Designing a minibinder against TonB

The target is the energy transducer TonB from Sphingosinicella sp. BN140058.

Target sequence: MLPKSAYAKGDPVTEPPPLPDGAVAAVPRTGFAWLVQDNDYPPEALRKNAQGSVGFEVWVSAKGRAEACIVTQTSGSRALDDATCRIVSTRARFKPARGAAGEPLRDRVRSSLGWYLERPGAR

Starting binder, 80 residues: NDPYRGANSPHRMVRVVKRLSERYGVPFDASAANDPDAQAAFMAQLARVLRKLADARGEMSDDEREELESAERNFRRAAQ

Co-folded model of the target and the binder:
Amino acid sequence: MLPKSAYAKGDPVTEPPPLPDGAVAAVPRTGFAWLVQDNDYPPEALRKNAQGSVGFEVWVSAKGRAEACIVTQTSGSRALDDATCRIVSTRARFKPARGAAGEPLRDRVRSSLGWYLERPGAR
Amino acid sequence: NDPYRGANSPHRMVRVVKRLSERYGVPFDASAANDPDAQAAFMAQLARVLRKLADARGEMSDDEREELESAERNFRRAAQ
Repeated sequence: MLPKSAYAKGDPVTEPPPLPDGAVAAVPRTGFAWLVQDNDYPPEALRKNAQGSVGFEVWVSAKGRAEACIVTQTSGSRALDDATCRIVSTRARFKPARGAAGEPLRDRVRSSLGWYLERPGAR
Repeated sequence: NDPYRGANSPHRMVRVVKRLSERYGVPFDASAANDPDAQAAFMAQLARVLRKLADARGEMSDDEREELESAERNFRRAAQ
């Protein structure tokens, strides 16, 4: 059963197995905040002045792409939670995990993404 | 007030830093912001530029100081 705020490509995916001893973990190629563009703040969240941090877990393919994104800690705003996993699933790129022999492996990456509003500029 | 502005995009921060760096004569190459393979070096450059802009704070208007403070906050968030 997929979580409510999960994104997955067409084929069903299962949780990645634990990395074997000697493996190097997957690493995002950019910080997750850099994936957010100026107009990505959900309009519903803007209208409600919703802010908060979304905790999430990404399942990373052996090719360094997001297979799934699962919200692990809600921001209190479904719009922010959903936007986080949509953005991560479509835009995140990774150096994949590698086993001791250098073979690429699937992995999990846990992180968070904060959504903040600044005050409007001075008039 | 306009509650629909002020999103926390690091790209907005980069535009502020570019504008202030041009005005106050601080070298800044914003082109690497779009290169994920150069992100660590770009973040290091941003930190140096922000420190140099802070040295010019006494010459800045109140609005510019507010923009600089906002950019510093967004830099810390983006560096998490």

All structures and outcomes here are computed predictions, not laboratory measurements.

Mutant 1. Q: The starting binder is the current lead. Its loop residue Asn8 contacts target Gly114, Trp115 and Tyr116; in helix 1, Arg12 grazes target Asp38 and Glu118, and Met13 touches target Trp34. Classify the predicted effect of p.Asn8Gln + p.Arg12Ser + p.Met13Pro on binding as increased, decreased or unchanged. A: Greatly decreased. No reliable complex emerges. Proline may distort helix 1, though none of the substitutions is tested alone.

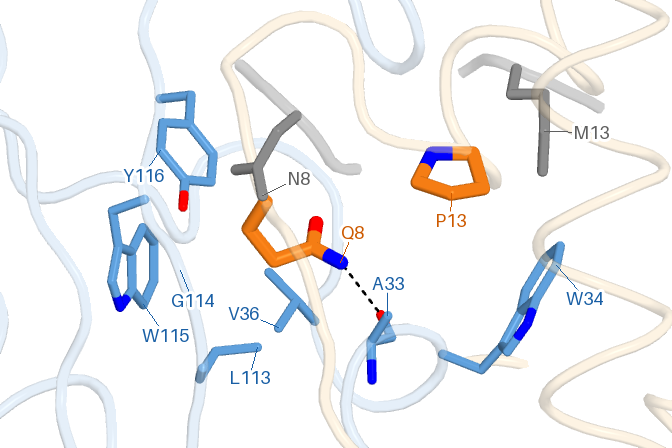
Binder p.Asn8Gln and p.Met13Pro with target Trp34 and Gly114 to Tyr116; close-ups show old side chains in gray, new ones in orange and target residues in blue. Throughout, dashed lines are the polar contacts of just the one model drawn; a bond that most other predictions lack is treated as absent in the text.

Mutant 2. Q: In the binder's opening loop, Tyr4 has no stable contact and Arg5 brushes target Leu117 and Glu118. Is p.Tyr4Pro + p.Arg5Ile predicted to improve or worsen binding? A: Neither; it looks neutral, so the current lead stays. Pro4 meets target Leu117, while Ile5 touches target Pro120 and forms a backbone hydrogen bond with Glu118. The backbone bond to target Tyr116 passes from binder Asn8 to Ala7, suggesting a loop that rearranges without net benefit.

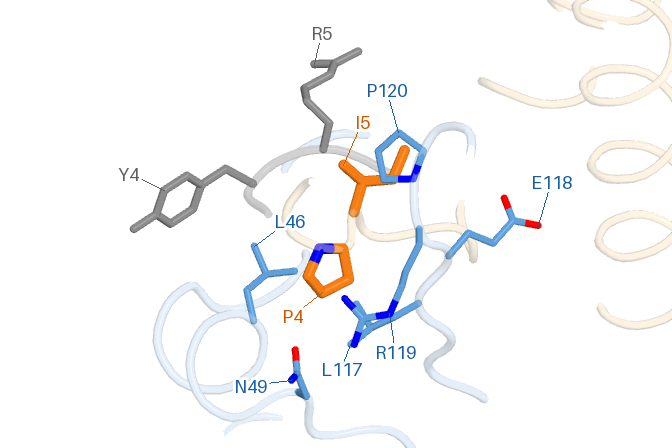
Binder p.Tyr4Pro and p.Arg5Ile with target Leu117 to Pro120, the old binder overlaid on the new pose.

Mutant 3. Q: Binder Tyr4 has no regular partner, while Phe42 and Met43 in helix 2 rest against target Trp34. Is p.Tyr4Arg + p.Phe42Ser + p.Met43Leu a predicted gain-of-affinity change? A: No, predicted affinity drops sharply, and the binder's placement becomes uncertain. Trading phenylalanine for small, polar serine plausibly removes hydrophobic cover from the tryptophan, although the other substitutions may contribute.

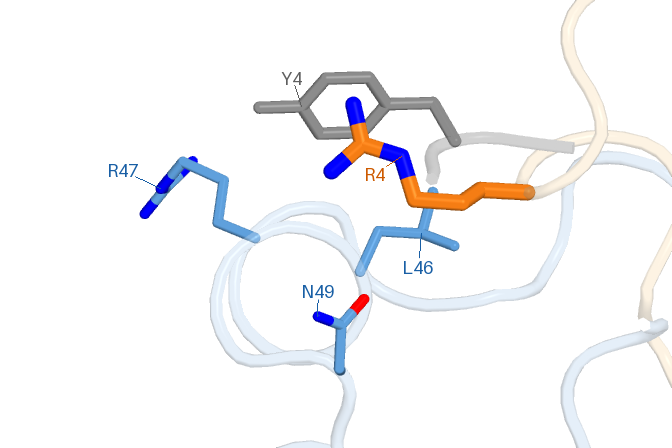
Binder p.Tyr4Arg with target Leu46, Arg47 and Asn49.

Mutant 4. Q: In binder helix 1, Arg12 lightly touches target Asp38 and Glu118, and Arg15 forms a salt bridge with Asp38. Classify the modelled effect of p.Arg12Lys + p.Arg15Ser on binding as increased, decreased or unchanged. A: Decreased. Lys12 still grazes target Asp38, but Ser15 finds no partner, and binder Asn8 loses its backbone bond to target Tyr116. The missing salt bridge is the likeliest cause, since serine is short and uncharged.

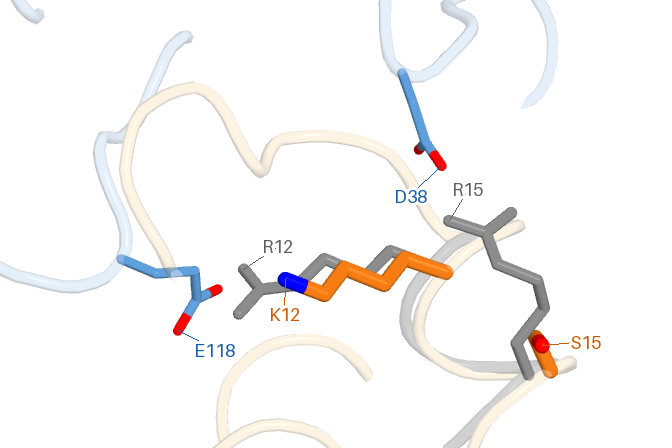
Binder p.Arg12Lys and p.Arg15Ser with target Asp38 and Glu118.

Mutant 5. Q: Binder Asn8 lies along target Gly114 to Tyr116, and its loop neighbour Ser9 hydrogen-bonds to target Asp38 and the Val36 backbone. Is p.Asn8Ala + p.Ser9Gly expected to improve or worsen binding? A: Neither; it looks neutral, and the current lead is kept. Ala8 retains the backbone bond to target Tyr116 and touches Tyr116 and Glu118, while Gly9 disengages. Both polar side chains appear dispensable here, perhaps because backbone pairing holds the loop.

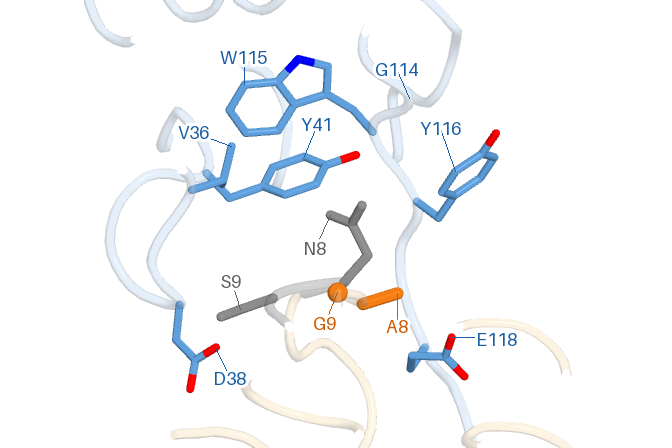
Binder p.Asn8Ala and p.Ser9Gly with target Val36, Asp38, Tyr116 and Glu118.

Mutant 6. Q: Binder Arg5 skims target Leu117 and Glu118, and Gly6 pairs with the Glu118 backbone. In helix 2, Gln39 touches target Thr30 and Trp34 and hydrogen-bonds to the Gly31 backbone. Is p.Arg5Met + p.Gly6Pro + p.Gln39Met a predicted gain-of-affinity change? A: Yes, predicted affinity improves, and this becomes the current lead. Met5 takes over the Glu118 bond and touches target Pro120, Pro6 nestles against target Tyr41, Leu46 and Leu117, and Met39 stays against Thr30 and Trp34. Binder Ala7 replaces Asn8 in pairing with target Tyr116. Ile5 makes the same contacts as Met5 in mutant 2 without benefit, so the gain may come from Pro6 stiffening the loop at a hydrophobic patch, or from nonpolar Met39 suiting the tryptophan.

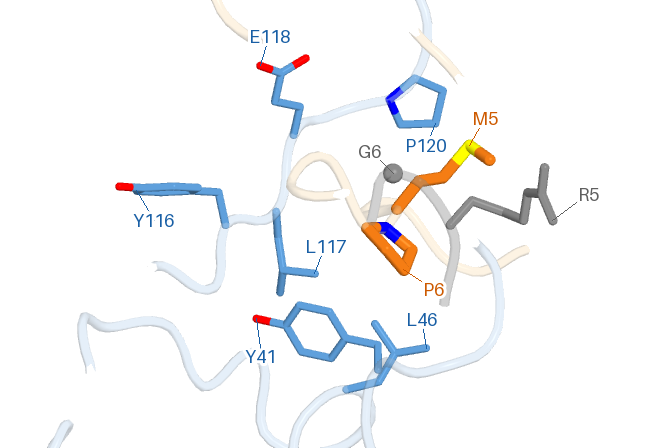
Binder p.Arg5Met and p.Gly6Pro with target Tyr41, Leu46, Leu117, Glu118 and Pro120.

Mutant 7. Q: Binder Tyr4 now lies against target Asn49 and Leu117 to Arg119. Binder Met13 grazes target Trp34, which binder Leu46 in helix 2 also contacts. Classify the predicted effect of p.Tyr4Phe + p.Met13Ile + p.Leu46Tyr on binding as increased, decreased or unchanged. A: Strongly decreased. The model cannot place this mutant with confidence. Bulky Tyr46 may crowd the side chains around the tryptophan, but its effect cannot be separated from the others.

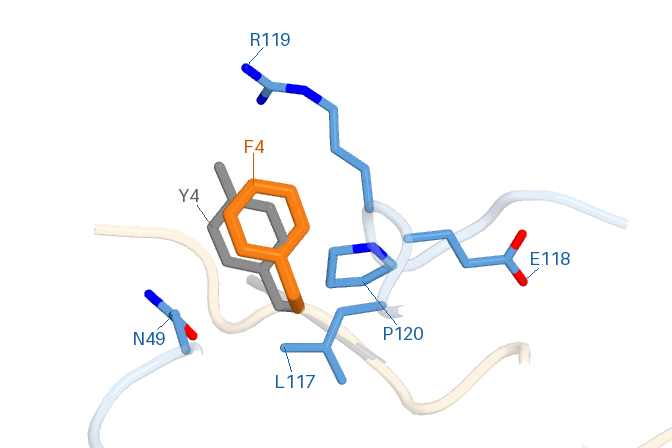
Binder p.Tyr4Phe with target Asn49 and Leu117 to Pro120.

Mutant 8. Q: Binder Tyr4 contacts target Asn49 and Leu117 to Arg119. From helix 3, Ser70 hydrogen-bonds to target Glu118 and Arg73 forms a salt bridge with it. Is p.Tyr4Asn + p.Ser70Tyr + p.Arg73Asn predicted to improve or worsen binding? A: It worsens it considerably, leaving no dependable binding arrangement. Asparagine cannot supply the charge at 73, and tyrosine may be too large at 70; either could unsettle the hold on Glu118.

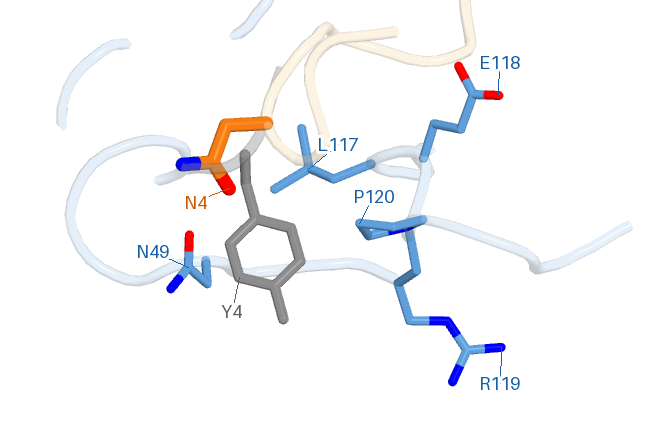
Binder p.Tyr4Asn with target Asn49 and Leu117 to Pro120.

Mutant 9. Q: Binder Pro10, at the start of helix 1, touches target Ala33 and Trp34, and binder Leu46 also meets Trp34. Arg77 in helix 3 lies against target Tyr116 and forms a salt bridge with Glu118. Is p.Pro10Phe + p.Leu46Lys + p.Arg77Leu a predicted gain-of-affinity change? A: No, predicted affinity falls steeply, and no convincing complex forms. Added bulk and charge beside the tryptophan are plausible causes, as is the removal of the arginine.

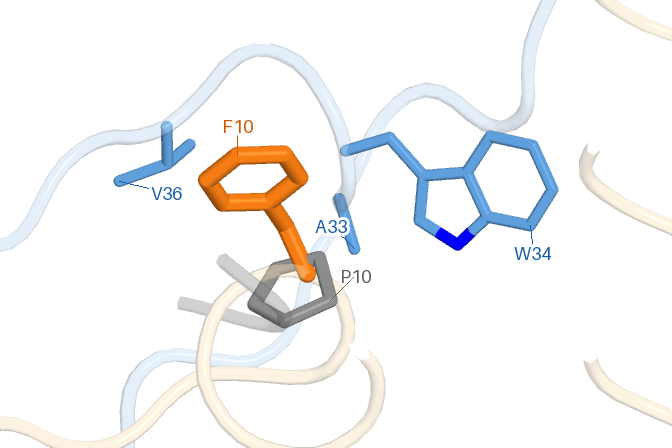
Binder p.Pro10Phe with target Ala33, Trp34 and Val36.

Mutant 10. Q: Binder Ser9 hydrogen-bonds to the backbone of target Val36, while Pro27, in another loop, has no lasting target contact. Classify the computed effect of p.Ser9Gly + p.Pro27Asp on binding as increased, decreased or unchanged. A: Decreased. Neither new residue engages the target. Binder Asp37 gains a salt bridge with target Arg29, but binder Pro6 loses target Leu117, and Asn8 trades packing against target Tyr41 and Tyr116 for a hydrogen bond. Gly9 is tolerated in mutant 5, so the cost may lie with Asp27 or with added flexibility in the rearranged opening loop.

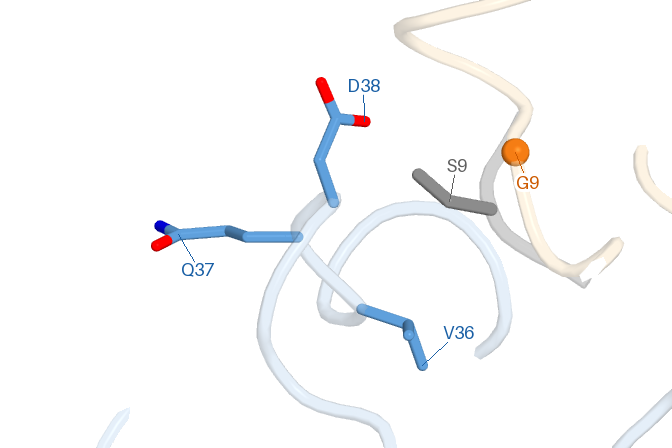
Binder p.Ser9Gly with target Val36, Gln37 and Asp38.

Mutant 11. Q: Binder Tyr4 touches target Asn49 and Leu117 to Arg119, while Asn8 touches target Tyr41, Trp115 and Tyr116 and hydrogen-bonds to the Gly114 backbone. Is p.Tyr4Leu + p.Asn8Trp expected to improve or worsen binding? A: It improves it, and both substitutions join the current lead. Leu4 keeps the tyrosine's partners, but Trp8 makes no persistent target contact. Hydrogen bonds from binder Ser9 to target Val36 and from binder Ser70 to target Glu118 also disappear. The contacts do not explain this gain.

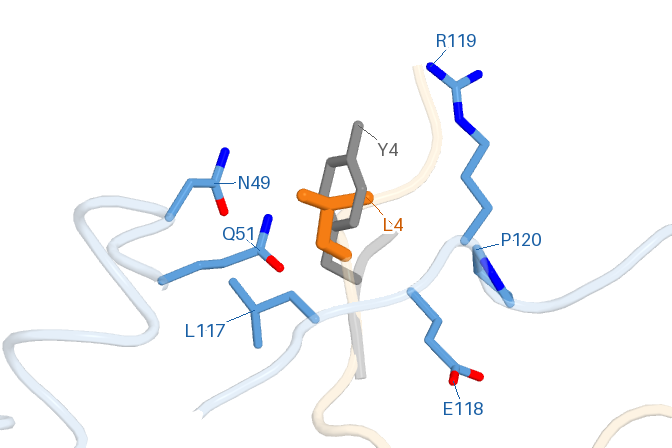
Binder p.Tyr4Leu with target Asn49, Gln51 and Leu117 to Pro120.

Mutant 12. Q: Binder Pro6 sits against target Tyr41, Leu46 and Leu117, Pro10 against target Ala33 and Trp34, and Arg15 pairs with target Asp38. Is p.Pro6Leu + p.Pro10Lys + p.Arg15Asn a predicted gain-of-affinity change? A: No, predicted affinity is far lower, and the model settles on no trustworthy pose. Losing both prolines may loosen the loop and the start of helix 1, while asparagine cannot replace the salt bridge.

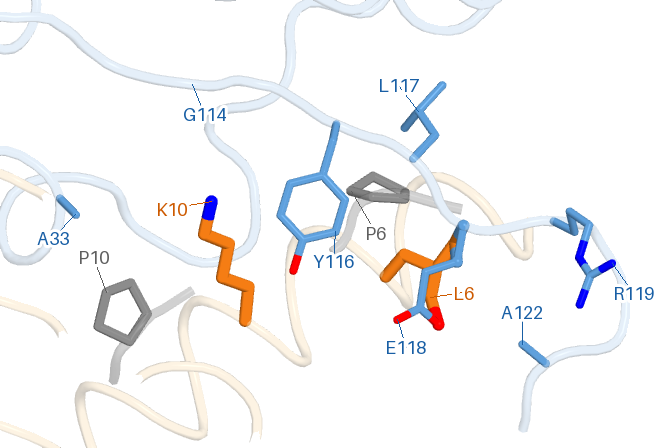
Binder p.Pro6Leu and p.Pro10Lys with target Ala33, Gly114 and Tyr116 to Arg119.

Mutant 13. Q: In binder helix 3, Asp63 has no stable target contact and Asn74 only brushes target Glu118. Classify the predicted effect of p.Asp63Glu + p.Asn74Ser on binding as increased, decreased or unchanged. A: Greatly decreased. Neither replacement engages the target. Elsewhere, binder Asn34 loses its hydrogen bond to target Arg29, and binder Pro36 leaves target Val27 and Lys95. The local contacts do not account for so large a drop, which may be indirect.

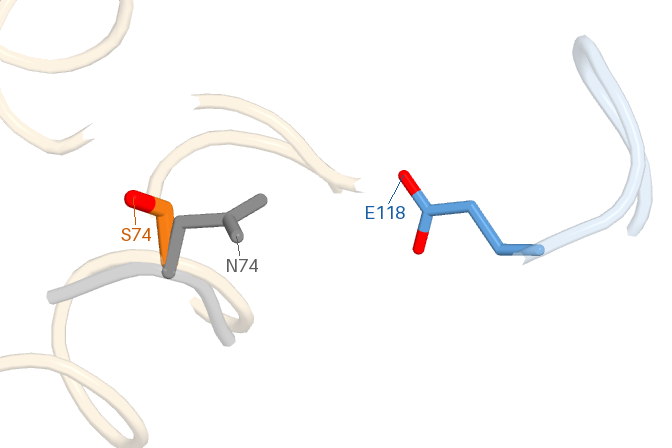
Binder p.Asn74Ser with target Glu118.

Mutant 14. Q: Binder Phe42 and, in helix 3, Ala78 both touch target Trp34, while Arg77 contacts target Tyr116 and Glu118. Is p.Phe42Trp + p.Arg77Glu + p.Ala78Asp predicted to improve or worsen binding? A: It worsens it severely, and the docking becomes unreliable. Glu77 would probably repel target Glu118, Asp78 would put charge against an aromatic ring, and Trp42 may not fit.

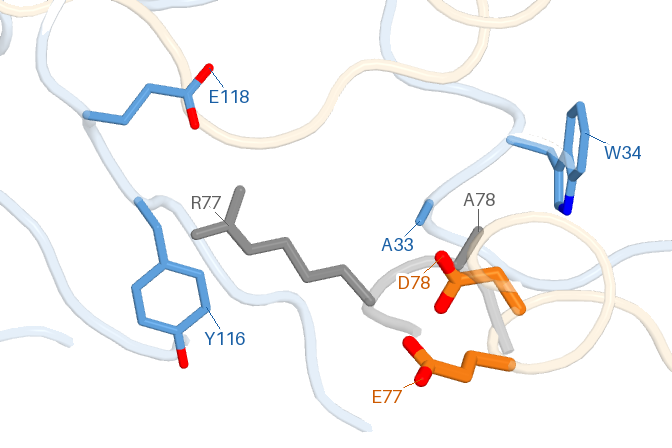
Binder p.Ala78Asp and p.Arg77Glu with target Ala33, Trp34, Tyr116 and Glu118.

Mutant 15. Q: Binder Arg15 forms a salt bridge with target Asp38, as Arg73 and Arg77 do with target Glu118; Arg77 also touches target Tyr116. Is p.Arg15Ile + p.Arg73Lys + p.Arg77Tyr a predicted gain-of-affinity change? A: No, predicted affinity is much reduced. Lys73 preserves its salt bridge, but Ile15 disengages and Tyr77 keeps only Tyr116. Binder Gln80 gains a hydrogen bond to Tyr116, which apparently cannot offset the lost charges at 15 and 77.

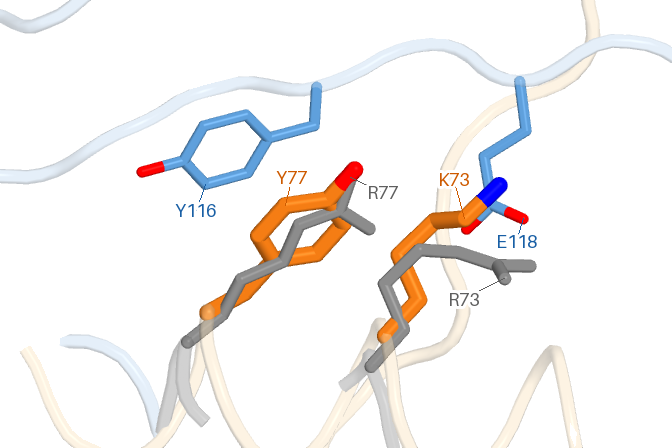
Binder p.Arg77Tyr and p.Arg73Lys with target Tyr116 and Glu118.

Mutant 16. Q: Binder Pro6 contacts target Tyr41, Leu46 and Leu117, Arg15 pairs with target Asp38, and Pro36 in helix 2 touches target Val27, Arg29 and Lys95. Classify the modelled effect of p.Pro6Leu + p.Arg15Glu + p.Pro36Tyr on binding as increased, decreased or unchanged. A: Sharply decreased. The binder shifts: Leu6 moves to target Glu118 and Pro120, Tyr36 meets target Thr30 and Leu35, and Glu15 has no partner. Binder Leu4 also loses target Asn49 and Leu117. Repulsion from Asp38 and displacement of the opening loop probably both contribute.

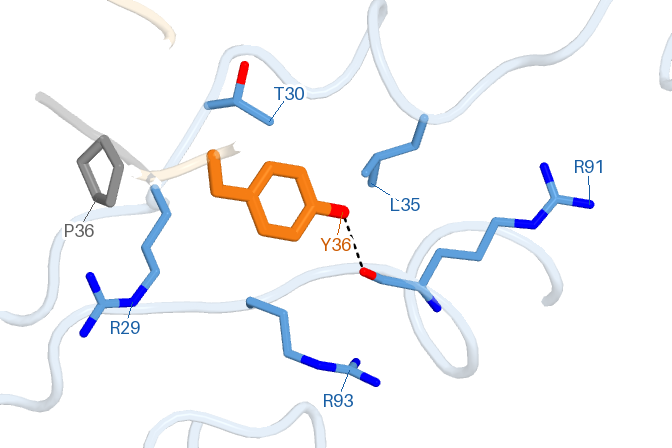
Binder p.Pro36Tyr with target Arg29, Thr30 and Leu35, the old binder overlaid on the new pose.

The best design overall is mutant 11, carrying p.Tyr4Leu + p.Arg5Met + p.Gly6Pro + p.Asn8Trp + p.Gln39Met. It is predicted to bind far better than the starting binder, with a confidently modelled interface.

Final sequence: NDPLMPAWSPHRMVRVVKRLSERYGVPFDASAANDPDAMAAFMAQLARVLRKLADARGEMSDDEREELESAERNFRRAAQ

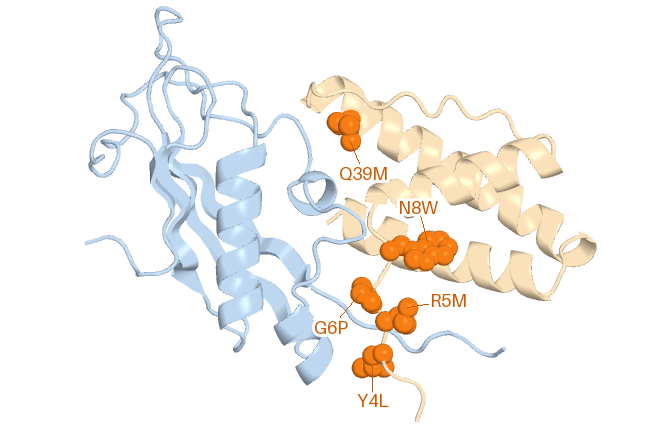
The whole final complex, with the target in pale blue, the binder in pale orange and side chains that differ from the start as orange spheres.

The predictions favor a largely nonpolar enclosure for target Trp34, built from binder Pro10, His11, Val14, Met39, Phe42, Met43 and Ala78, with Pro36 nearby against target Val27, Arg29 and Lys95. They favor an opening loop that pairs with the backbone of target Glu118 and Tyr116 through binder Met5 and Ala7, with leucine at 4 and a compact proline at 6 against target Tyr41, Leu46 and Leu117. Positive side chains suit the target's acids: binder Arg15 for Asp38, and Arg73 and Arg77 for Glu118. Binder position 8 seems not to need a target contact.

The predictions argue against removing the charge at binder 15 or 77, replacing the prolines at 6 or 10, or introducing charge or extra bulk at 42, 46 or 78. Every mutant that does so fares worse, though each carries several substitutions, so the role of any one position remains an inference.